The target is small ribosomal subunit protein bS16 from the PVC group.

Target sequence: MALKIRLRQQGRRNHVVYRLVLADVESPRDGKYIELLGWYDPHSSINYQLKSERIFYWLERGAQLSSKAEALVKQGAPGVYSALLSKQEARKLVVRKKRRAYRQRRSTQREEAAKDATK

Starting binder sequence: SFIEEAIAAEKAKLEGMDPDAQHDNLMEFYRYMAQMLADAGDTAGLKEFQDLFAEIAEEYFKKWDAVKPGEAKDEGDMSDEEFEAQLASNQ

Here is the predicted structure of the unmutated complex.
């Protein structure tokens, strides 16, 4: 199951709220979200309540972020977002090192095979 | 505390209202209390209120889903750009 953190808008005009929820990427078969992660009220000066530890928990486990959810997490839980970005960057560096080593080993093997073929 | 008393009074007021009225009144209550505590510079009271309110908000959001299944709009009505602009202007 692929999971995504996304927003669900509820409420009538002038009372709109965006719930931040964990849900199935394609569409929950039961039509419901798995976990409430917070909410955003654009009409309030104190306008978000985010469950930072729960958001981080699911992001570490590969949950996707919608564009709007990402913007909200960046602003309302910047420490969580920064920690996620730092981990993602470290993973990219490890993958790049492994790919470089693999390509270098493959290149050396090709050079040795080419030498043998000319002999 | 006066915050606990205010929350209990709001919950009593919400009883018997339809789901839309409950939602509207709950959000107005949040806005009033949060603004009042912030204006007073009562950071401890604001934190207490937000912690207590989060519990009742989750309770009423679950009630909303039970009586209005599927009515919440996925990602809302705004474009991504409009949402991000609104979010930035609220800071």
């Amino acid at each position: 199951m692929a999971l995504k953190i996304r927003l669900r808008q509820q409420g009538r005009r002038n009372h709109v709220v965006y719930r931040l929820v964990l849900a199935d990427v394609e569409s929950p078969r039961d039509g419901k979200y798995i976990e409430l992660l917070g909410w955003y009220d654009p009409h309030s000066s104190i306008n978000y309540q985010l469950k930072s530890e729960r958001i981080f928990y699911w992001l570490e486990r590969g949950a996707q972020l919608s564009s709007k959810a990402e913007a909200l997490v960046k602003q309302g839980a910047p420490g969580v977002y920064s920690a996620l970005l730092s981990k993602q960057e470290a993973r990219k560096l490890v993958v790049r090192k492994k790919r470089r080593a693999y390509r270098q080993r493959r290149s050396t093997q090709r050079e040795e095979a080419a030498k043998d073929a000319t002999k | 505390s006066f915050i606990e008393e205010a929350i209990a009074a709001e919950k009593a007021k919400l009883e018997g209202m339809d789901p839309d009225a409950q939602h509207d009144n709950l959000m107005e209550f949040y806005r009033y209390m949060a603004q009042m505590l912030a204006d007073a510079g009562d950071t401890a009271g604001l934190k207490e209120f937000q912690d207590l309110f989060a519990e009742i908000a989750e309770e009423y959001f679950k009630k909303w889903d039970a009586v209005k299944p599927g009515e919440a709009k996925d990602e809302g009505d705004m474009s991504d750009e409009e949402f991000e602009a609104q979010l930035a202007s609220n800071q």

All structures and binding outcomes here are computed predictions rather than measurements.

## Variant 1

Glu58→Arg replaces a binder residue in helix 3 that packs against target Leu36 and forms a salt bridge with target Lys51. Against the running best, here the starting design, the mutation is predicted to leave binding about unchanged. The pose shifts, and Arg58 hydrogen-bonds to the backbone of target Tyr33 and Ile34. Binder Asp51 takes over the salt bridge, which may offset the loss. Glu58 stays.

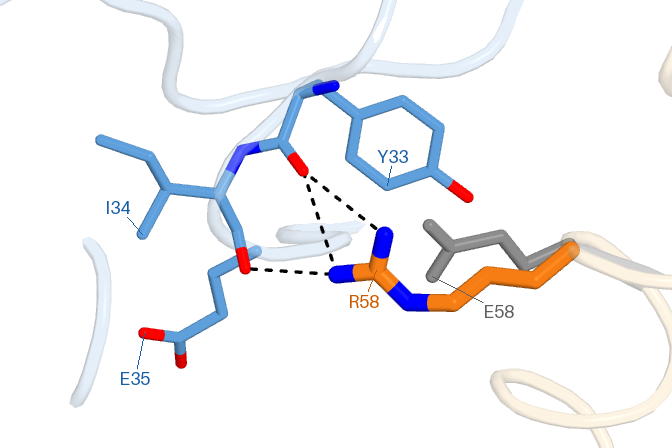
Glu58→Arg near target Tyr33, Ile34 and Glu35, with the old binder laid onto the new pose (old side chain gray, new one orange, target residues blue). Each close-up shows one of several predicted models, with close polar atoms joined by dashes; a bond that most other predictions lack is treated as absent in the text.

## Variant 2

The mutations are Arg31→Asp + Ala34→Phe + Gln50→Ser + Glu75→Met. Binder Arg31 pairs with target Asp41, Ala34 touches target Ile46, Gln50 touches target Gln49, and Glu75 hydrogen-bonds to target Leu7, Ser66 and Lys68. It seems from the prediction that this set is highly unfavorable to binding, and it is dropped. No reliable pose emerges. Asp31 could repel target Asp41, but no single mutation can be blamed.

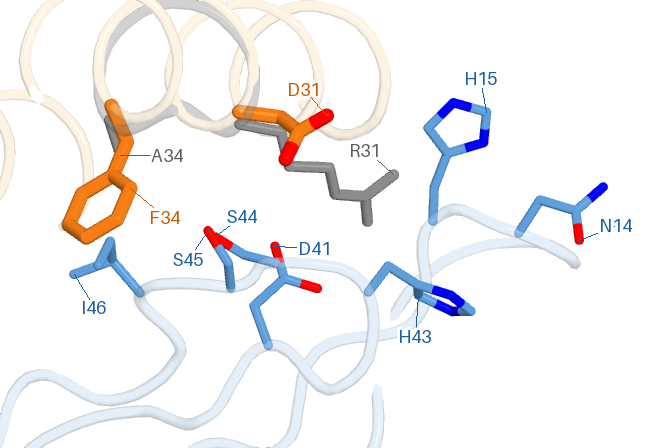
Arg31→Asp + Ala34→Phe laid onto the earlier design's pose, near target Asp41, Ser44 and Ile46.

## Variant 3

Arg31→Met + Gln35→His + Gln50→His + Glu58→Pro changes three of those binder positions along with Gln35, which hydrogen-bonds to target Ser45. With the running best as the baseline, the set sharply lowers predicted affinity and is discarded. The binder cannot be placed with confidence. Removing two salt-bridging residues and putting proline in helix 3 may both contribute.

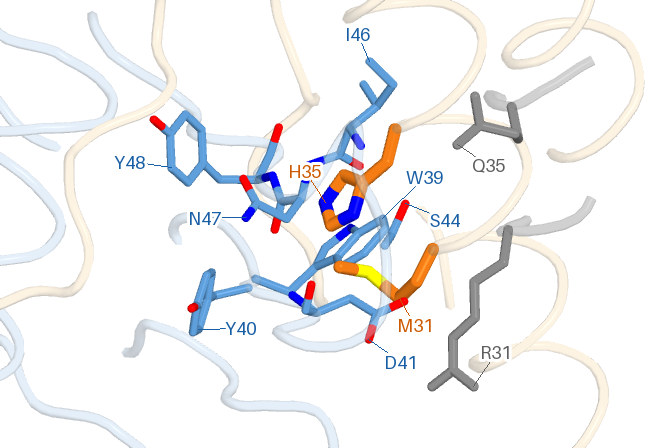
Arg31→Met + Gln35→His laid onto the earlier design's pose, near target Asp41, Ser44 and Ile46.

## Variant 4

Consider Met27→Phe, in binder helix 2, where methionine rests on target Val17. Relative to the running best, predicted affinity is raised, and Phe27 is carried forward. The ring keeps Val17 and also reaches target Trp39. Fuller coverage of this hydrophobic strand surface probably outweighs the contacts shed by binder Tyr30, Arg31 and Gln50.

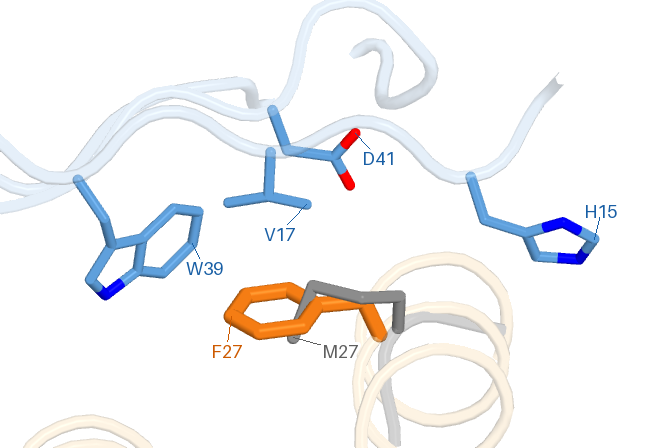
Met27→Phe beside target Val17 and Trp39.

## Variant 5

The mutations are Glu28→Phe + Arg31→Gln + Gln50→Met + Gly70→Pro. Binder Glu28 hydrogen-bonds to target His15, Arg31 pairs with target Asp41, and the backbones of Gln50 and Gly70 bond to target Gln49 and Asp30, respectively. With these in place, predicted binding falls steeply, and none is kept. The pose is unresolved. As in variants 2 and 3, both Arg31 and Gln50 are replaced, which casts suspicion on those changes without isolating either.

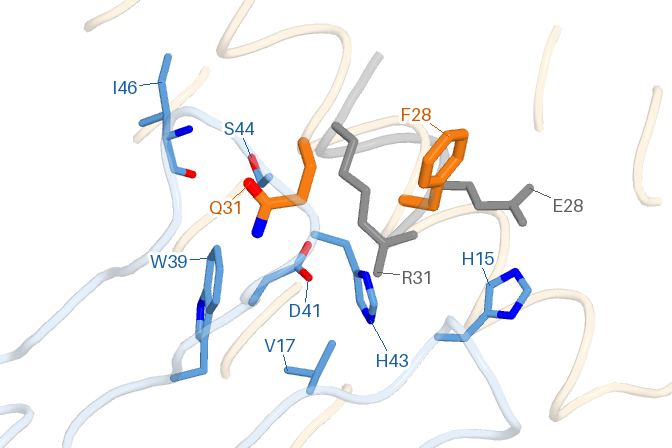
Arg31→Gln + Glu28→Phe laid onto the earlier design's pose, near target His15, Asp41 and His43.

## Variant 6

The mutations are Tyr30→Phe + Asp65→Tyr + Gly76→Arg + Ala88→Arg. Binder Tyr30 packs on target Trp39 and Ser44 and bonds to the Ile46 backbone, while binder Asp65 pairs with target Arg19. Binder Gly76 and Ala88 only graze the target. Against the running best, the set is predicted to give a much poorer binder and is dropped. Phe30 retains only Trp39, Tyr65 trades the salt bridge for a hydrogen bond to the target Asp30 backbone, and Arg76 lies near target Arg6. Lost pairing and charge repulsion are plausible, inseparable causes.

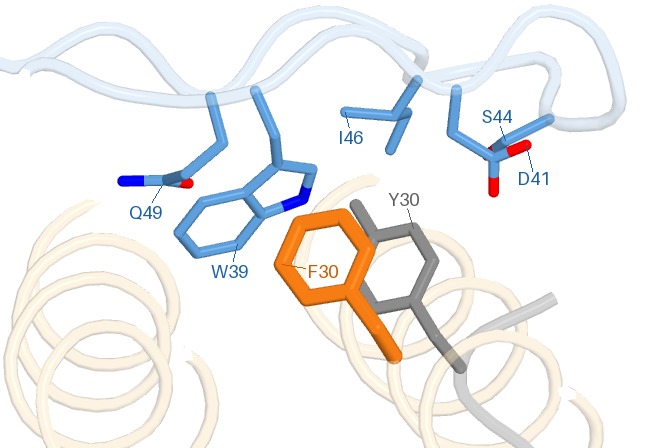
Tyr30→Phe beside target Trp39, Ser44 and Ile46.

## Variant 7

The mutations are His23→Thr + Pro69→Gly + Asp80→Leu + Gln86→Arg. Binder His23 packs on target Gln10, Gly11 and Val17, and Pro69 brushes target Asp30. Binder Asp80 pairs with target Lys68, and Gln86 hydrogen-bonds to target Tyr40. It seems from the prediction that this set is favorable to binding, and all four are carried forward. Thr23 hydrogen-bonds to target Gln10, Leu80 lies against target Ser67 and Lys68, and Arg86 bonds to the target Pro42 backbone. The new contacts may compensate for the lost salt bridge, but the credit cannot be divided.

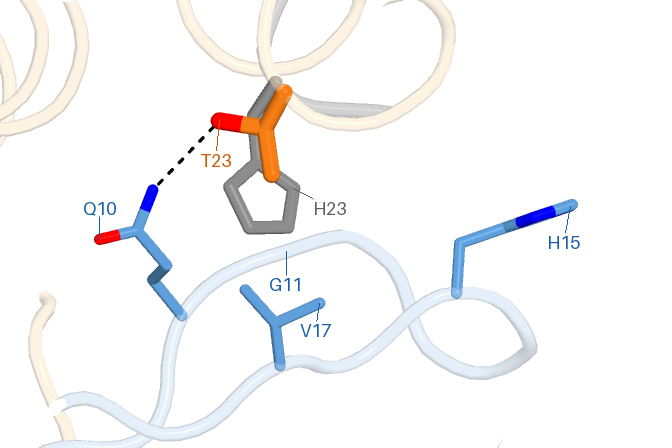
His23→Thr beside target Gln10, Gly11 and Val17.

## Variant 8

Asp20→Gln alters a residue of binder helix 2 that lies against target Arg12. With the running best as the baseline, it lowers predicted affinity, so Asp20 stays. Gln20 touches the same arginine. Although Asp20 forms no salt bridge, its negative charge probably suits this basic loop better than a neutral amide does.

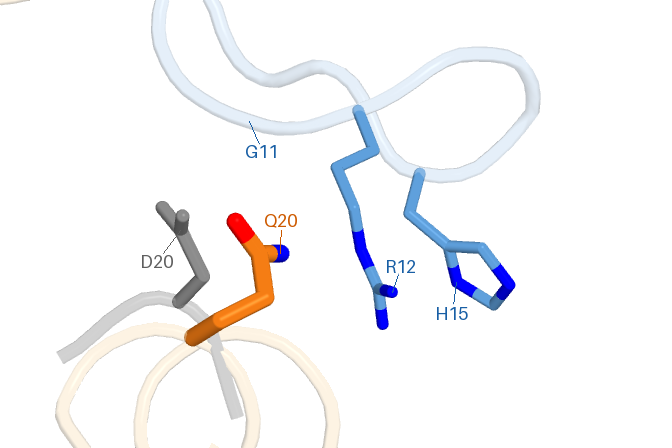
Asp20→Gln beside target Arg12.

## Variant 9

Consider Phe83→Leu, in binder helix 4, where the ring contacts target Leu7, Tyr18, Tyr40, Lys68 and Ala71. Relative to the running best, predicted affinity is neither clearly raised nor lowered, and Phe83 stays. Leucine keeps only Tyr40 and Lys68, but binder Met78 now reaches target Tyr18, perhaps making up for the smaller side chain.

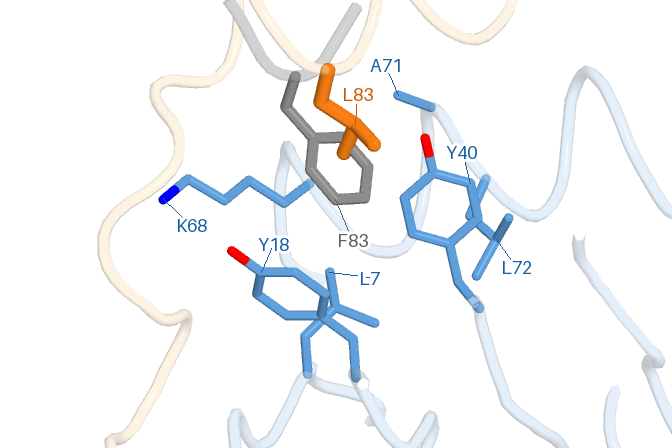
Phe83→Leu among target Leu7, Tyr18, Tyr40 and Lys68.

## Variant 10

Glu28→Pro changes a residue of binder helix 2 that by now has no consistent target contact. With it in place, predicted binding rises, and Pro28 is carried forward. Proline only skims target Asp41, Ser44 and Asn47. Binder Phe27 gains a backbone hydrogen bond to target Asn47 and binder Tyr30 reaches target Gln49, while Tyr30 loses its bond to target Ile46 and binder Arg31 its salt bridge. Proline may help indirectly by reseating the helix.

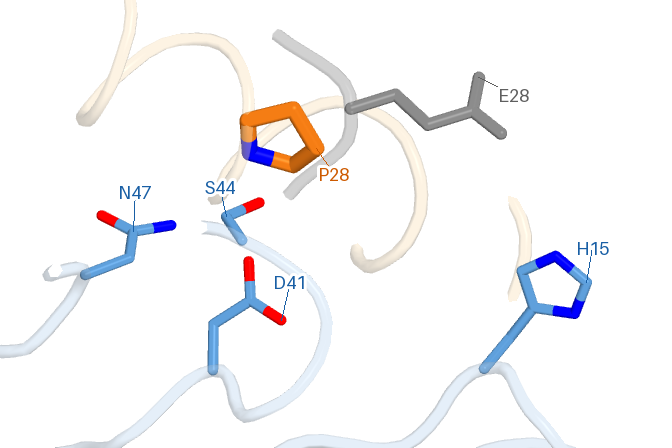
Glu28→Pro near target Asp41, Ser44 and Asn47.

## Variant 11

Ala72→Glu lengthens a binder loop residue that grazes target Gln9. Against the running best, it is predicted to leave an essentially unchanged binder and is not kept. Glu72 packs on target Arg8 without forming a salt bridge, so its charge apparently adds little.

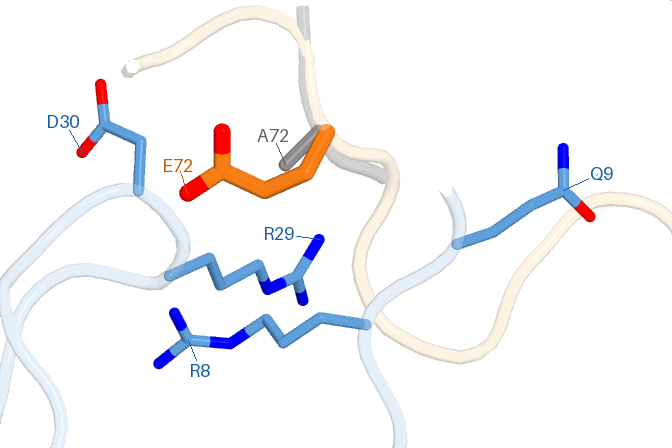
Ala72→Glu near target Arg8 and Gln9.

## Variant 12

Asp24→Tyr replaces a residue of binder helix 2 that pairs with target Arg12 and touches target His15. It seems from the prediction that the mutation is largely inconsequential for binding, and Asp24 stays. Tyrosine keeps His15 but gives up the salt bridge. New packing of binder Phe61 on target Val17 may help balance this.

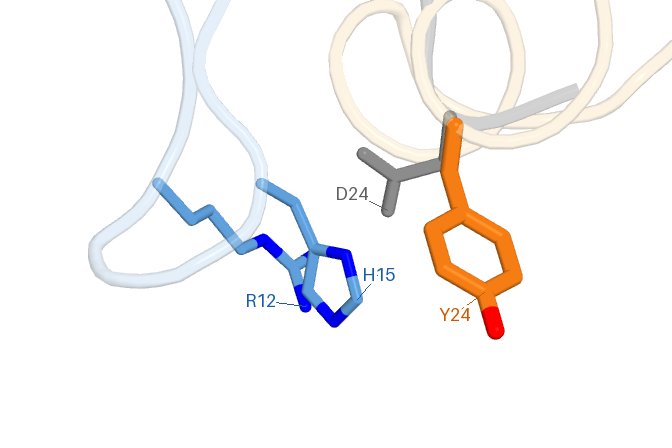
Asp24→Tyr beside target Arg12 and His15.

## Variant 13

Phe61→Leu shrinks a residue of binder helix 3 that contacts target Gln10, Arg19, Leu36 and Trp39. With the running best as the baseline, it lowers predicted affinity and is dropped. Leucine loses Gln10, and binder Asp20 and Asp24 both disengage from target Arg12. The ring's reach probably helps seat the neighboring helix.

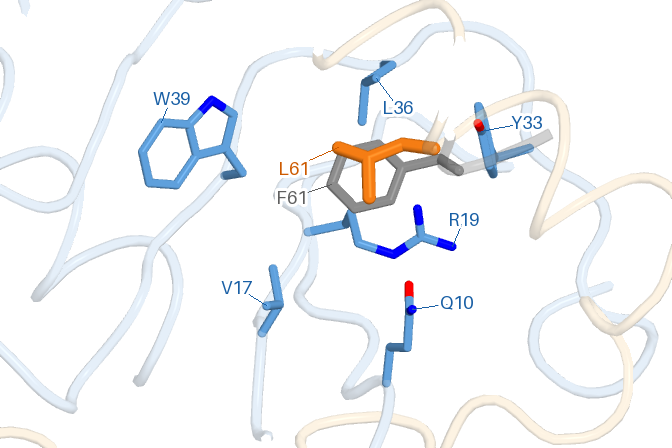
Phe61→Leu among target Gln10, Arg19, Leu36 and Trp39.

## Variant 14

Consider Phe27→Val, where the binder's phenylalanine packs on target Val17, Trp39 and Asp41 and bonds through its backbone to target Asn47. Relative to the running best, predicted affinity is lowered, so Phe27 stays. Valine touches only target His15. Like the original methionine, it misses Trp39, suggesting that this position needs reach as well as hydrophobicity.

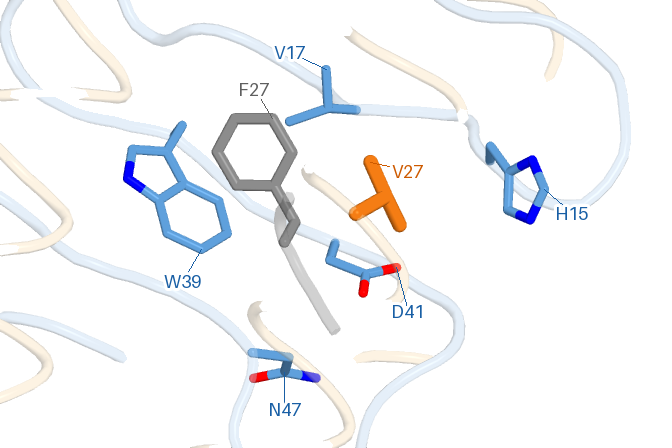
Phe27→Val near target His15, Val17 and Trp39.

## Variant 15

Ala72→His returns to the binder loop residue that brushes target Gln9. With it in place, predicted binding stays about level, and Ala72 remains. Histidine packs on target Arg8, while binder Asp74 loses its salt bridge to that arginine. As with glutamate, touching Arg8 from here appears to bring no net benefit.

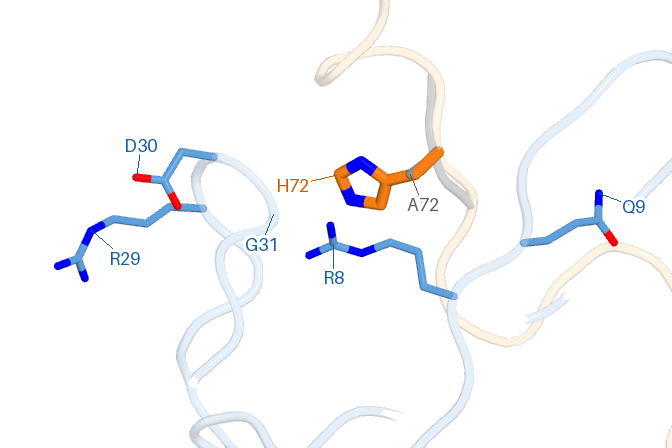
Ala72→His near target Arg8 and Gln9.

## Variant 16

Glu75→Asp shortens a binder loop residue that hydrogen-bonds to target Leu7, Ser66 and Lys68. Against the running best, it is predicted to leave binding much the same and is not kept. Aspartate preserves the backbone bonds to Leu7 and Lys68. It loses Ser66 but forms a salt bridge with Lys68, apparently an even exchange.

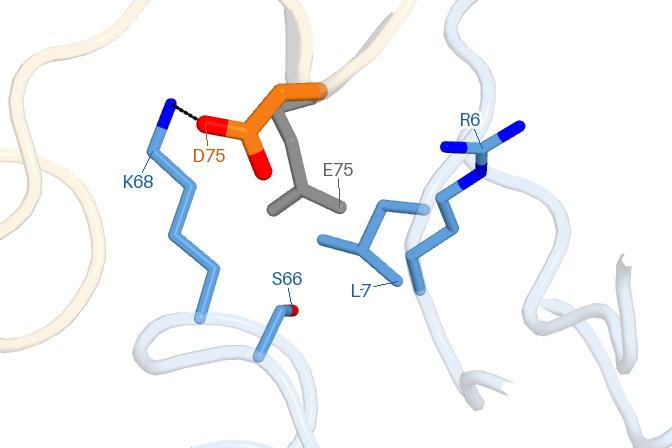
Glu75→Asp beside target Leu7, Ser66 and Lys68.

## Overall best design

The best design is variant 10, which carries His23→Thr + Met27→Phe + Glu28→Pro + Pro69→Gly + Asp80→Leu + Gln86→Arg. It is predicted to bind far better than the starting design, with a confidently modelled interface.

Final binder sequence: SFIEEAIAAEKAKLEGMDPDAQTDNLFPFYRYMAQMLADAGDTAGLKEFQDLFAEIAEEYFKKWDAVKGGEAKDEGDMSLEEFEARLASNQ

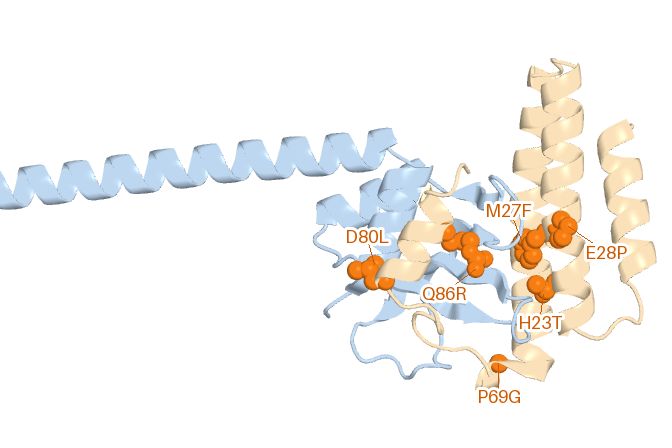
The final complex, with the target pale blue, the binder pale orange and side chains that differ from the start as orange spheres.

## What the target wants

The predictions favor large aromatic side chains at binder positions 27 and 61, covering the target strand surface around Val17, Leu36 and Trp39. Smaller aliphatic residues do worse at both. Binder Tyr30 and Phe53 also pack on target Trp39, while Phe83 and Leu87 cover a second patch around target Tyr40 and Ala71, where position 83 tolerates leucine.

Around these patches, the models favor acidic residues facing the target's basic ones. Binder Asp20 near target Arg12 has the most direct support. Binder Asp65 and Asp74 pair with target arginines but are not tested alone, and the salt bridges from positions 24 and 58 are individually replaceable. The binder loop bonds through its backbone to target Leu7 and Gln9, and accepts either acid at position 75 and varied side chains at 72. Proline is favored at binder position 28, as are Thr23, Gly69, Leu80 and Arg86 as a group.

The predictions argue against shrinking Phe27 or Phe61 and against neutralizing Asp20. More tentatively, they discourage replacing Arg31 and Gln50 together, or adding positive charge beside target Arg6.